Q: The target is phosphopantetheine adenylyltransferase from Bacillota: MHNKCVFAGTFDPPTAGHEKVVSVCLKMFDEVVVAVMTNGGKTPLLTVEERLSLLNKLYAGESRVKVISFGGAAVDLLERENTVFYVRGVRNTVDFEYENLDRFASKKLKKDMVTIYIPAEQEDLHISSTLVRNSVKFGKDFKGLVPAKIAEDLAAILKNK

The starting binder is a nanobody, numbered sequentially along its chain: QVQLVESGGGLVQPGGSLRLSCVASGFTFSWIDANWFRQAPGKEREFVAGVNRVLRTTYYADSVKGRFTVSRDDAKNTVYLQMNSLKPEDTGVYYCKRYDLRLSESLWGQGTQVTVSS

A: All structures and binding effects discussed here are predicted by computation, with none measured in a laboratory.

Q: True or false: relative to the starting design, T57S with Y99F would favor binding to the target.

A: True, as predicted, and this mutant becomes the running best. In CDR3, Y99 lies against the target's L52 and N56, whereas F99 lies against L52 and I68. Dropping the hydroxyl may suit those two hydrophobic neighbors. In CDR2, serine grazes the target's K57 and D153 just as threonine does. Neither mutation appears alone, so the credit cannot be divided.

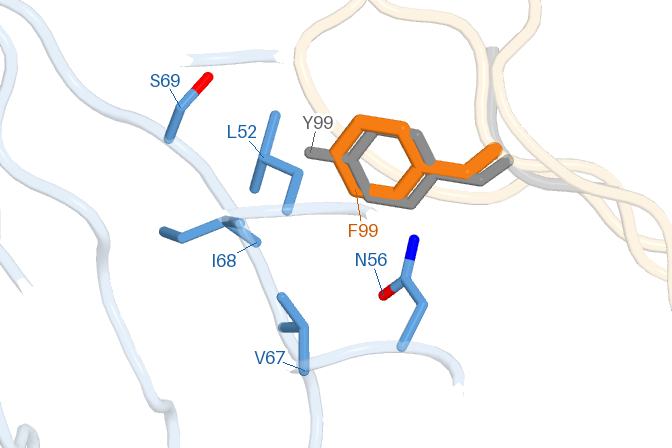
Y99F beside the target's L52, N56 and I68, with the old side chain gray, the new one orange and target residues blue. The close-ups each come from a single predicted structure, whose polar contacts are dashed; the discussion ignores those that don't recur across predictions.

Q: Tell me whether L103S affects how the binder binds the target.

A: It doesn't appear to in the predictions, so L103 stays. Neither leucine nor serine at this CDR3 position keeps any lasting contact with the target, which probably explains the tolerance.

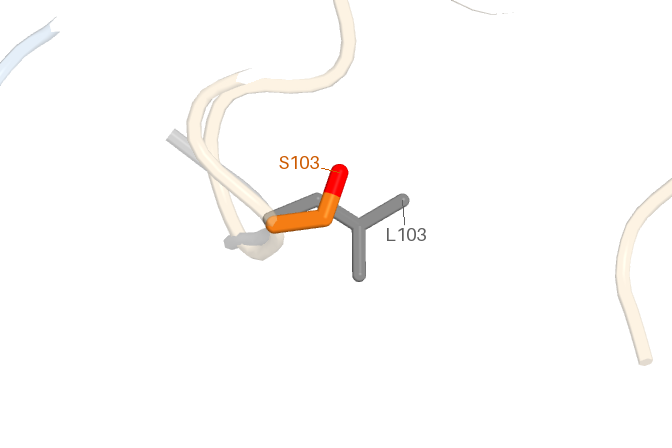
L103S, with no target residue near enough to be drawn.

Q: Would Y59H be a gain or a loss for binding to the target?

A: Neither one, by prediction, and Y59 is kept. This CDR2 tyrosine rests on the target's K57, a contact the smaller histidine does not hold. Meanwhile the binder's S104 settles against the target's S69. Either the changes offset each other or the tyrosine contributes little.

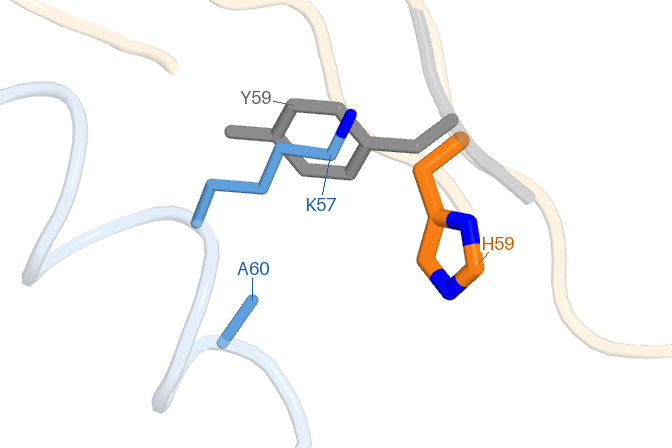
Y59H near the target's K57 and A60.

Q: If L55D were made, would you call the result a stronger or weaker binder?

A: Much weaker, as modelled, so it is dropped. L55 in CDR2 nestles among the target's helical residues S53, L54, K57, D153 and I157. With aspartate, no reliable binding arrangement emerges. The likely trouble is that it removes hydrophobic contact with L54 and I157 and puts a negative charge near D153.

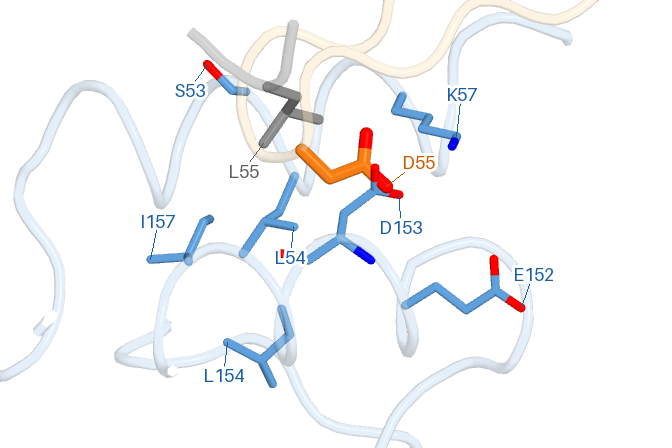
L55D laid onto the earlier design's pose, among the target's S53, L54, K57, D153 and I157.

Q: Does the R53I and E105P mutant bind the target less or more avidly than the running best?

A: Far less avidly, the predictions say, and neither mutation is kept. R53 in CDR2 forms a salt bridge with the target's E49, and E105 in CDR3 only brushes the target's R80. The mutant has no convincing placement. Isoleucine cannot form that bridge and proline may distort CDR3, so either could be responsible.

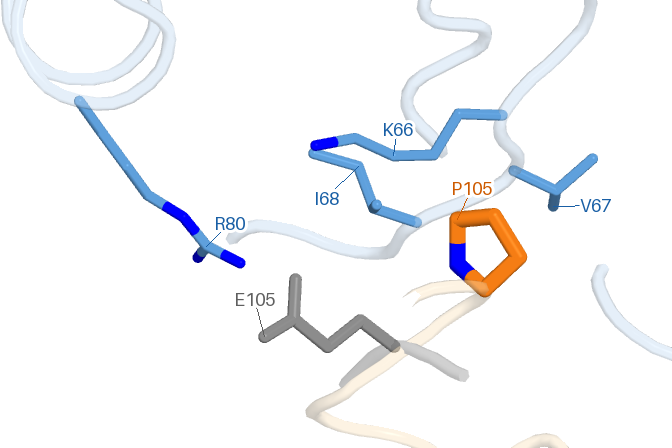
E105P laid onto the earlier design's pose, near the target's K66, V67, I68 and R80.

Q: What happens to affinity for the target when L55V and S104I are introduced into the binder?

A: Predicted affinity falls sharply, and both are discarded. How this mutant would dock is uncertain. Valine is hydrophobic, but may be too short to span the patch that L55 covers. Isoleucine also removes the hydroxyl of S104, the CDR3 residue that hydrogen-bonds to S69 on a target strand. The two effects cannot be separated.

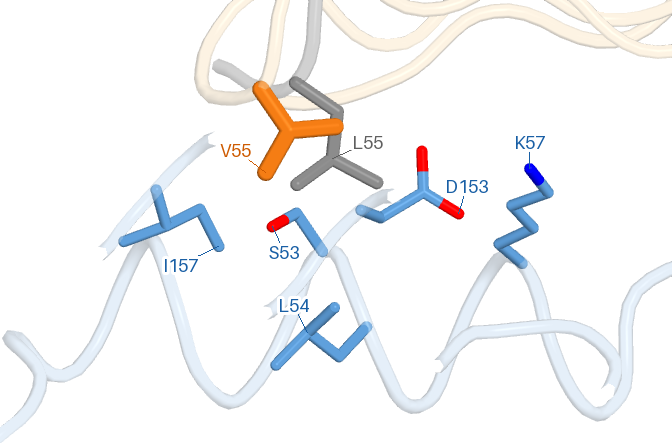
L55V with the target's S53, L54, K57, D153 and I157.

Q: True or false: relative to the running best, R53N with L55Y would favor binding.

A: False; it is expected to disfavor binding strongly, so the running best stands. No dependable complex is found. Asparagine lacks the charge that pairs R53 with the target's E49, and tyrosine may be too bulky for leucine's place between the helices. Either change, or both, could account for it.

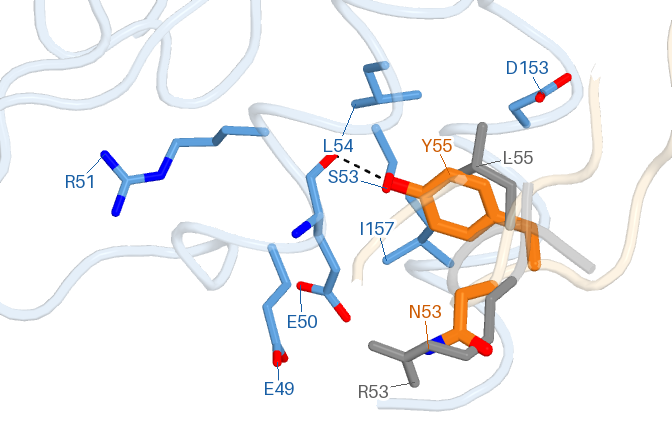
L55Y and R53N with the target's E49, S53, L54, D153 and I157.

Q: Tell me whether F99Q affects how the binder binds the target.

A: It doesn't appear to, going by the model, and F99 remains. Phenylalanine presses against the target's L52 and I68, while glutamine only skims N56, V67 and I68. The binder's S104 also loses its hydrogen bond to S69. These thinner contacts don't explain the unchanged result, but a ring at 99 seems dispensable.

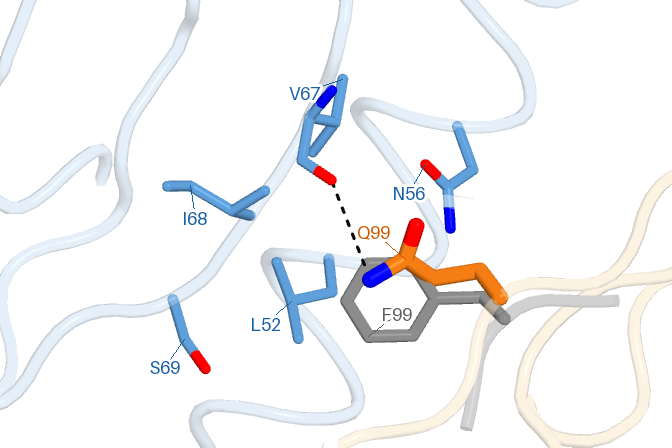
F99Q near the target's L52, N56, V67 and I68.

Q: Would I32V with S57Y be a gain or a loss for binding?

A: A large predicted loss, so neither goes forward. I32 in CDR1 sits against the target's E49, L52 and S53, and the binder's S57 lightly touches the target's K57 and D153. The mutant cannot be positioned with confidence. Valine might leave a gap against the helix, or tyrosine might crowd a spot where serine and threonine fit.

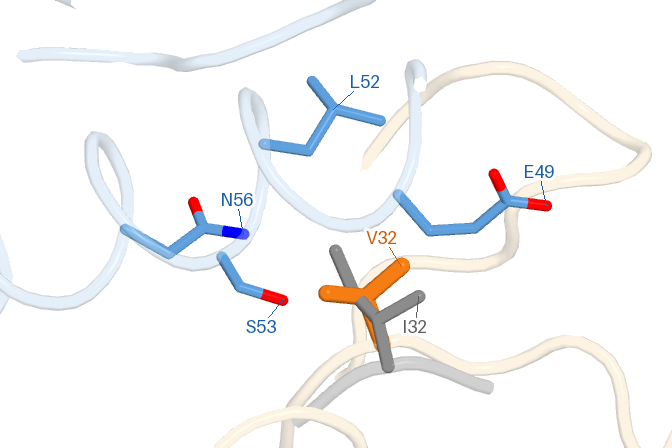
I32V beside the target's E49, L52, S53 and N56.

Q: If L55R were made, would you call the result a stronger or weaker binder?

A: Much weaker by prediction, and L55 stays. Arginine could in principle pair with the target's D153, yet no trustworthy arrangement results. It brings a long, charged side chain to the hydrophobic L54 and I157, close to the positive K57. Since aspartate also fares badly, the site seems to favor leucine's shape and nonpolar surface over either charge.

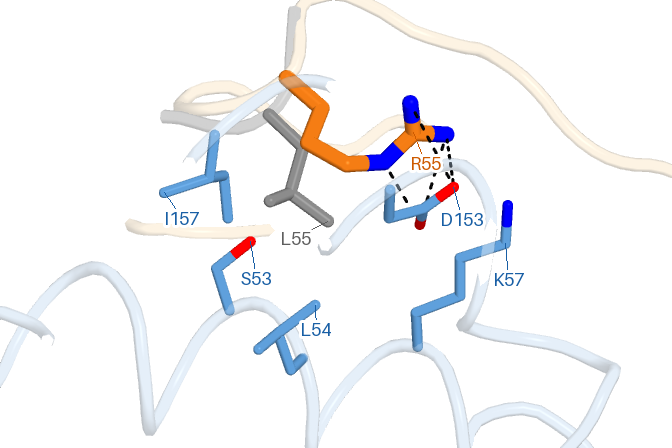
L55R among the target's S53, L54, K57, D153 and I157.

Q: Does the W31D mutant bind the target less or more avidly than the running best?

A: More avidly, as computed, making it the new running best. Neither tryptophan nor aspartate at this CDR1 position has a persistent target contact, so the contacts don't explain the gain. An indirect effect on the loop, which also carries I32, is possible.

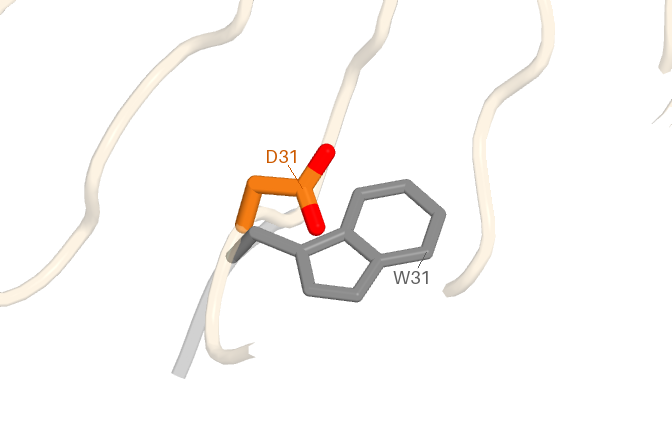
W31D, with no target residue close enough to show.

Q: What happens to affinity for the target when L101S is introduced?

A: Modelled affinity falls steeply, and the mutant is set aside. L101 in CDR3 leans on the target's E49. With serine the binder shifts: S101 lies against L52 and I68 and hydrogen-bonds to the backbone of V67 and S69. The binder's F99 and S104 pick up the target's K66, but I32 and F99 lose L52, and the binder's D33 loses N56. The new strand contacts apparently fail to repay the lost grip on the helix.

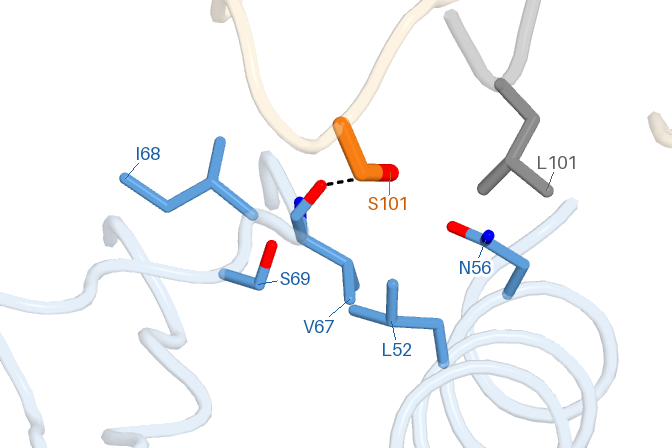
L101S with the old binder laid onto the new pose, near the target's L52, V67, I68 and S69.

Q: True or false: relative to the running best, V54Y with L55E would favor binding.

A: False; it is predicted to disfavor binding heavily, and both are dropped. V54 in CDR2 fits against the target's E49, E50 and S53, and the mutant finds no credible fit. Tyrosine may crowd that helix, while glutamate puts a charge in leucine's partly hydrophobic site. The glutamate could suffice, judging by L55D, so this says little about V54Y alone.

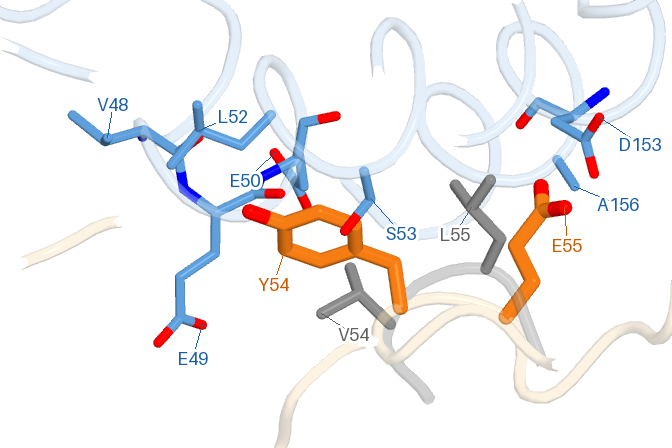
L55E and V54Y laid onto the earlier design's pose, near the target's E49, E50, S53 and D153.

Q: Tell me whether D33S with N52D affects how the binder binds the target.

A: It seems to: predicted binding improves, and both join the running best. In CDR1, D33 merely rests against the target's N56, whereas S33 adds a hydrogen bond. In CDR2, D52 keeps asparagine's packing and hydrogen bond with the target's S53, but not the additional bond to its backbone. L55 also loses contact with I157. The new bond to N56 may help, though neither mutation is isolated.

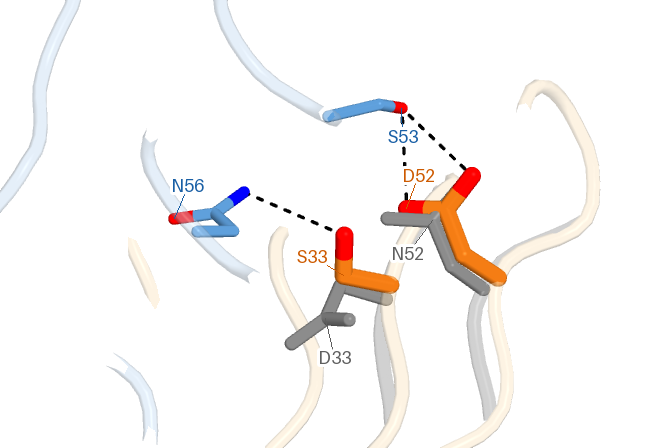
N52D and D33S with the target's S53 and N56.

Q: Would R56N with L101S be a gain or a loss for binding?

A: A predicted gain, and both are carried forward. In CDR2, R56 barely reaches the target's N160, and its replacement makes no stable contact. S101 stays against the target's E49, as leucine does, and adds a hydrogen bond to it. The binder's S57 gains hydrogen bonds to the target's K57 and D153. S104 gains contact with I68 but loses a bond to S69, while S33 loses its packing on the target's N56 and F99 loses I68.

L101S alone fares badly in the earlier design, so its effect seems to depend on context. R56N, the changes at 33 and 52, or both may let serine stay beside E49.

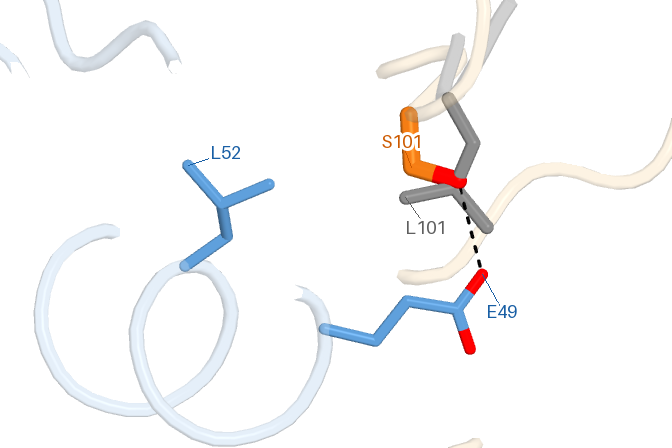
L101S beside the target's E49 and L52.

Q: Which design comes out best overall?

A: This last mutant, which carries W31D, D33S, N52D, R56N, T57S, Y99F and L101S. It is predicted to bind far better than the start, with a confidently modelled interface.

Its sequence is: QVQLVESGGGLVQPGGSLRLSCVASGFTFSDISANWFRQAPGKEREFVAGVDRVLNSTYYADSVKGRFTVSRDDAKNTVYLQMNSLKPEDTGVYYCKRFDSRLSESLWGQGTQVTVSS

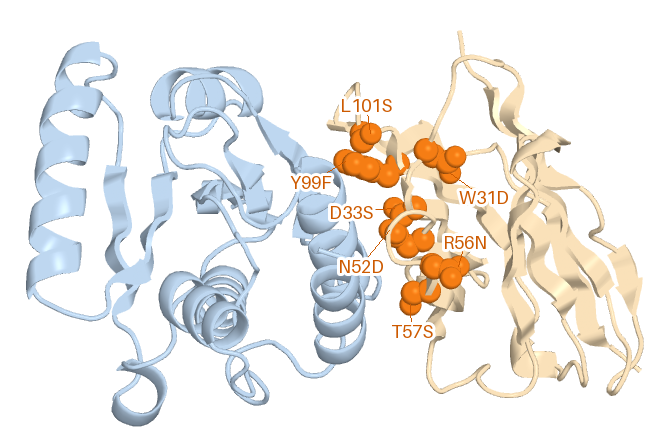
The whole final complex, with the target pale blue, the binder pale orange and side chains that differ from the start as orange spheres.

Q: What does this target want from a binder?

A: The predictions favor hydrophobic side chains of moderate size against the target helix that runs through E49 to K57. The clearest case is the binder's L55, which reaches from S53, L54 and K57 across to D153. I32 covers E49 and L52, and V54 covers E49, E50 and S53, though neither is changed on its own. F99 also meets L52, but glutamine does about as well there. The framework's F47 rests on the target's A60 and G61.

Around these, the predictions favor small polar side chains that hydrogen-bond: the binder's D52 to S53, S57 to K57 and D153, S104 to the S69 backbone, and S101 to E49. They also prefer aspartate to tryptophan at 31, for unclear reasons, while 59 and 103 tolerate the replacements tried.

They argue most against a charge at 55, and the paired mutants suggest caution with a smaller or bulkier residue there, with tyrosine at 54 or 57, with proline at 105, and with replacing R53. Serine at 101 is favored only in the company of the changes at 33, 52 and 56.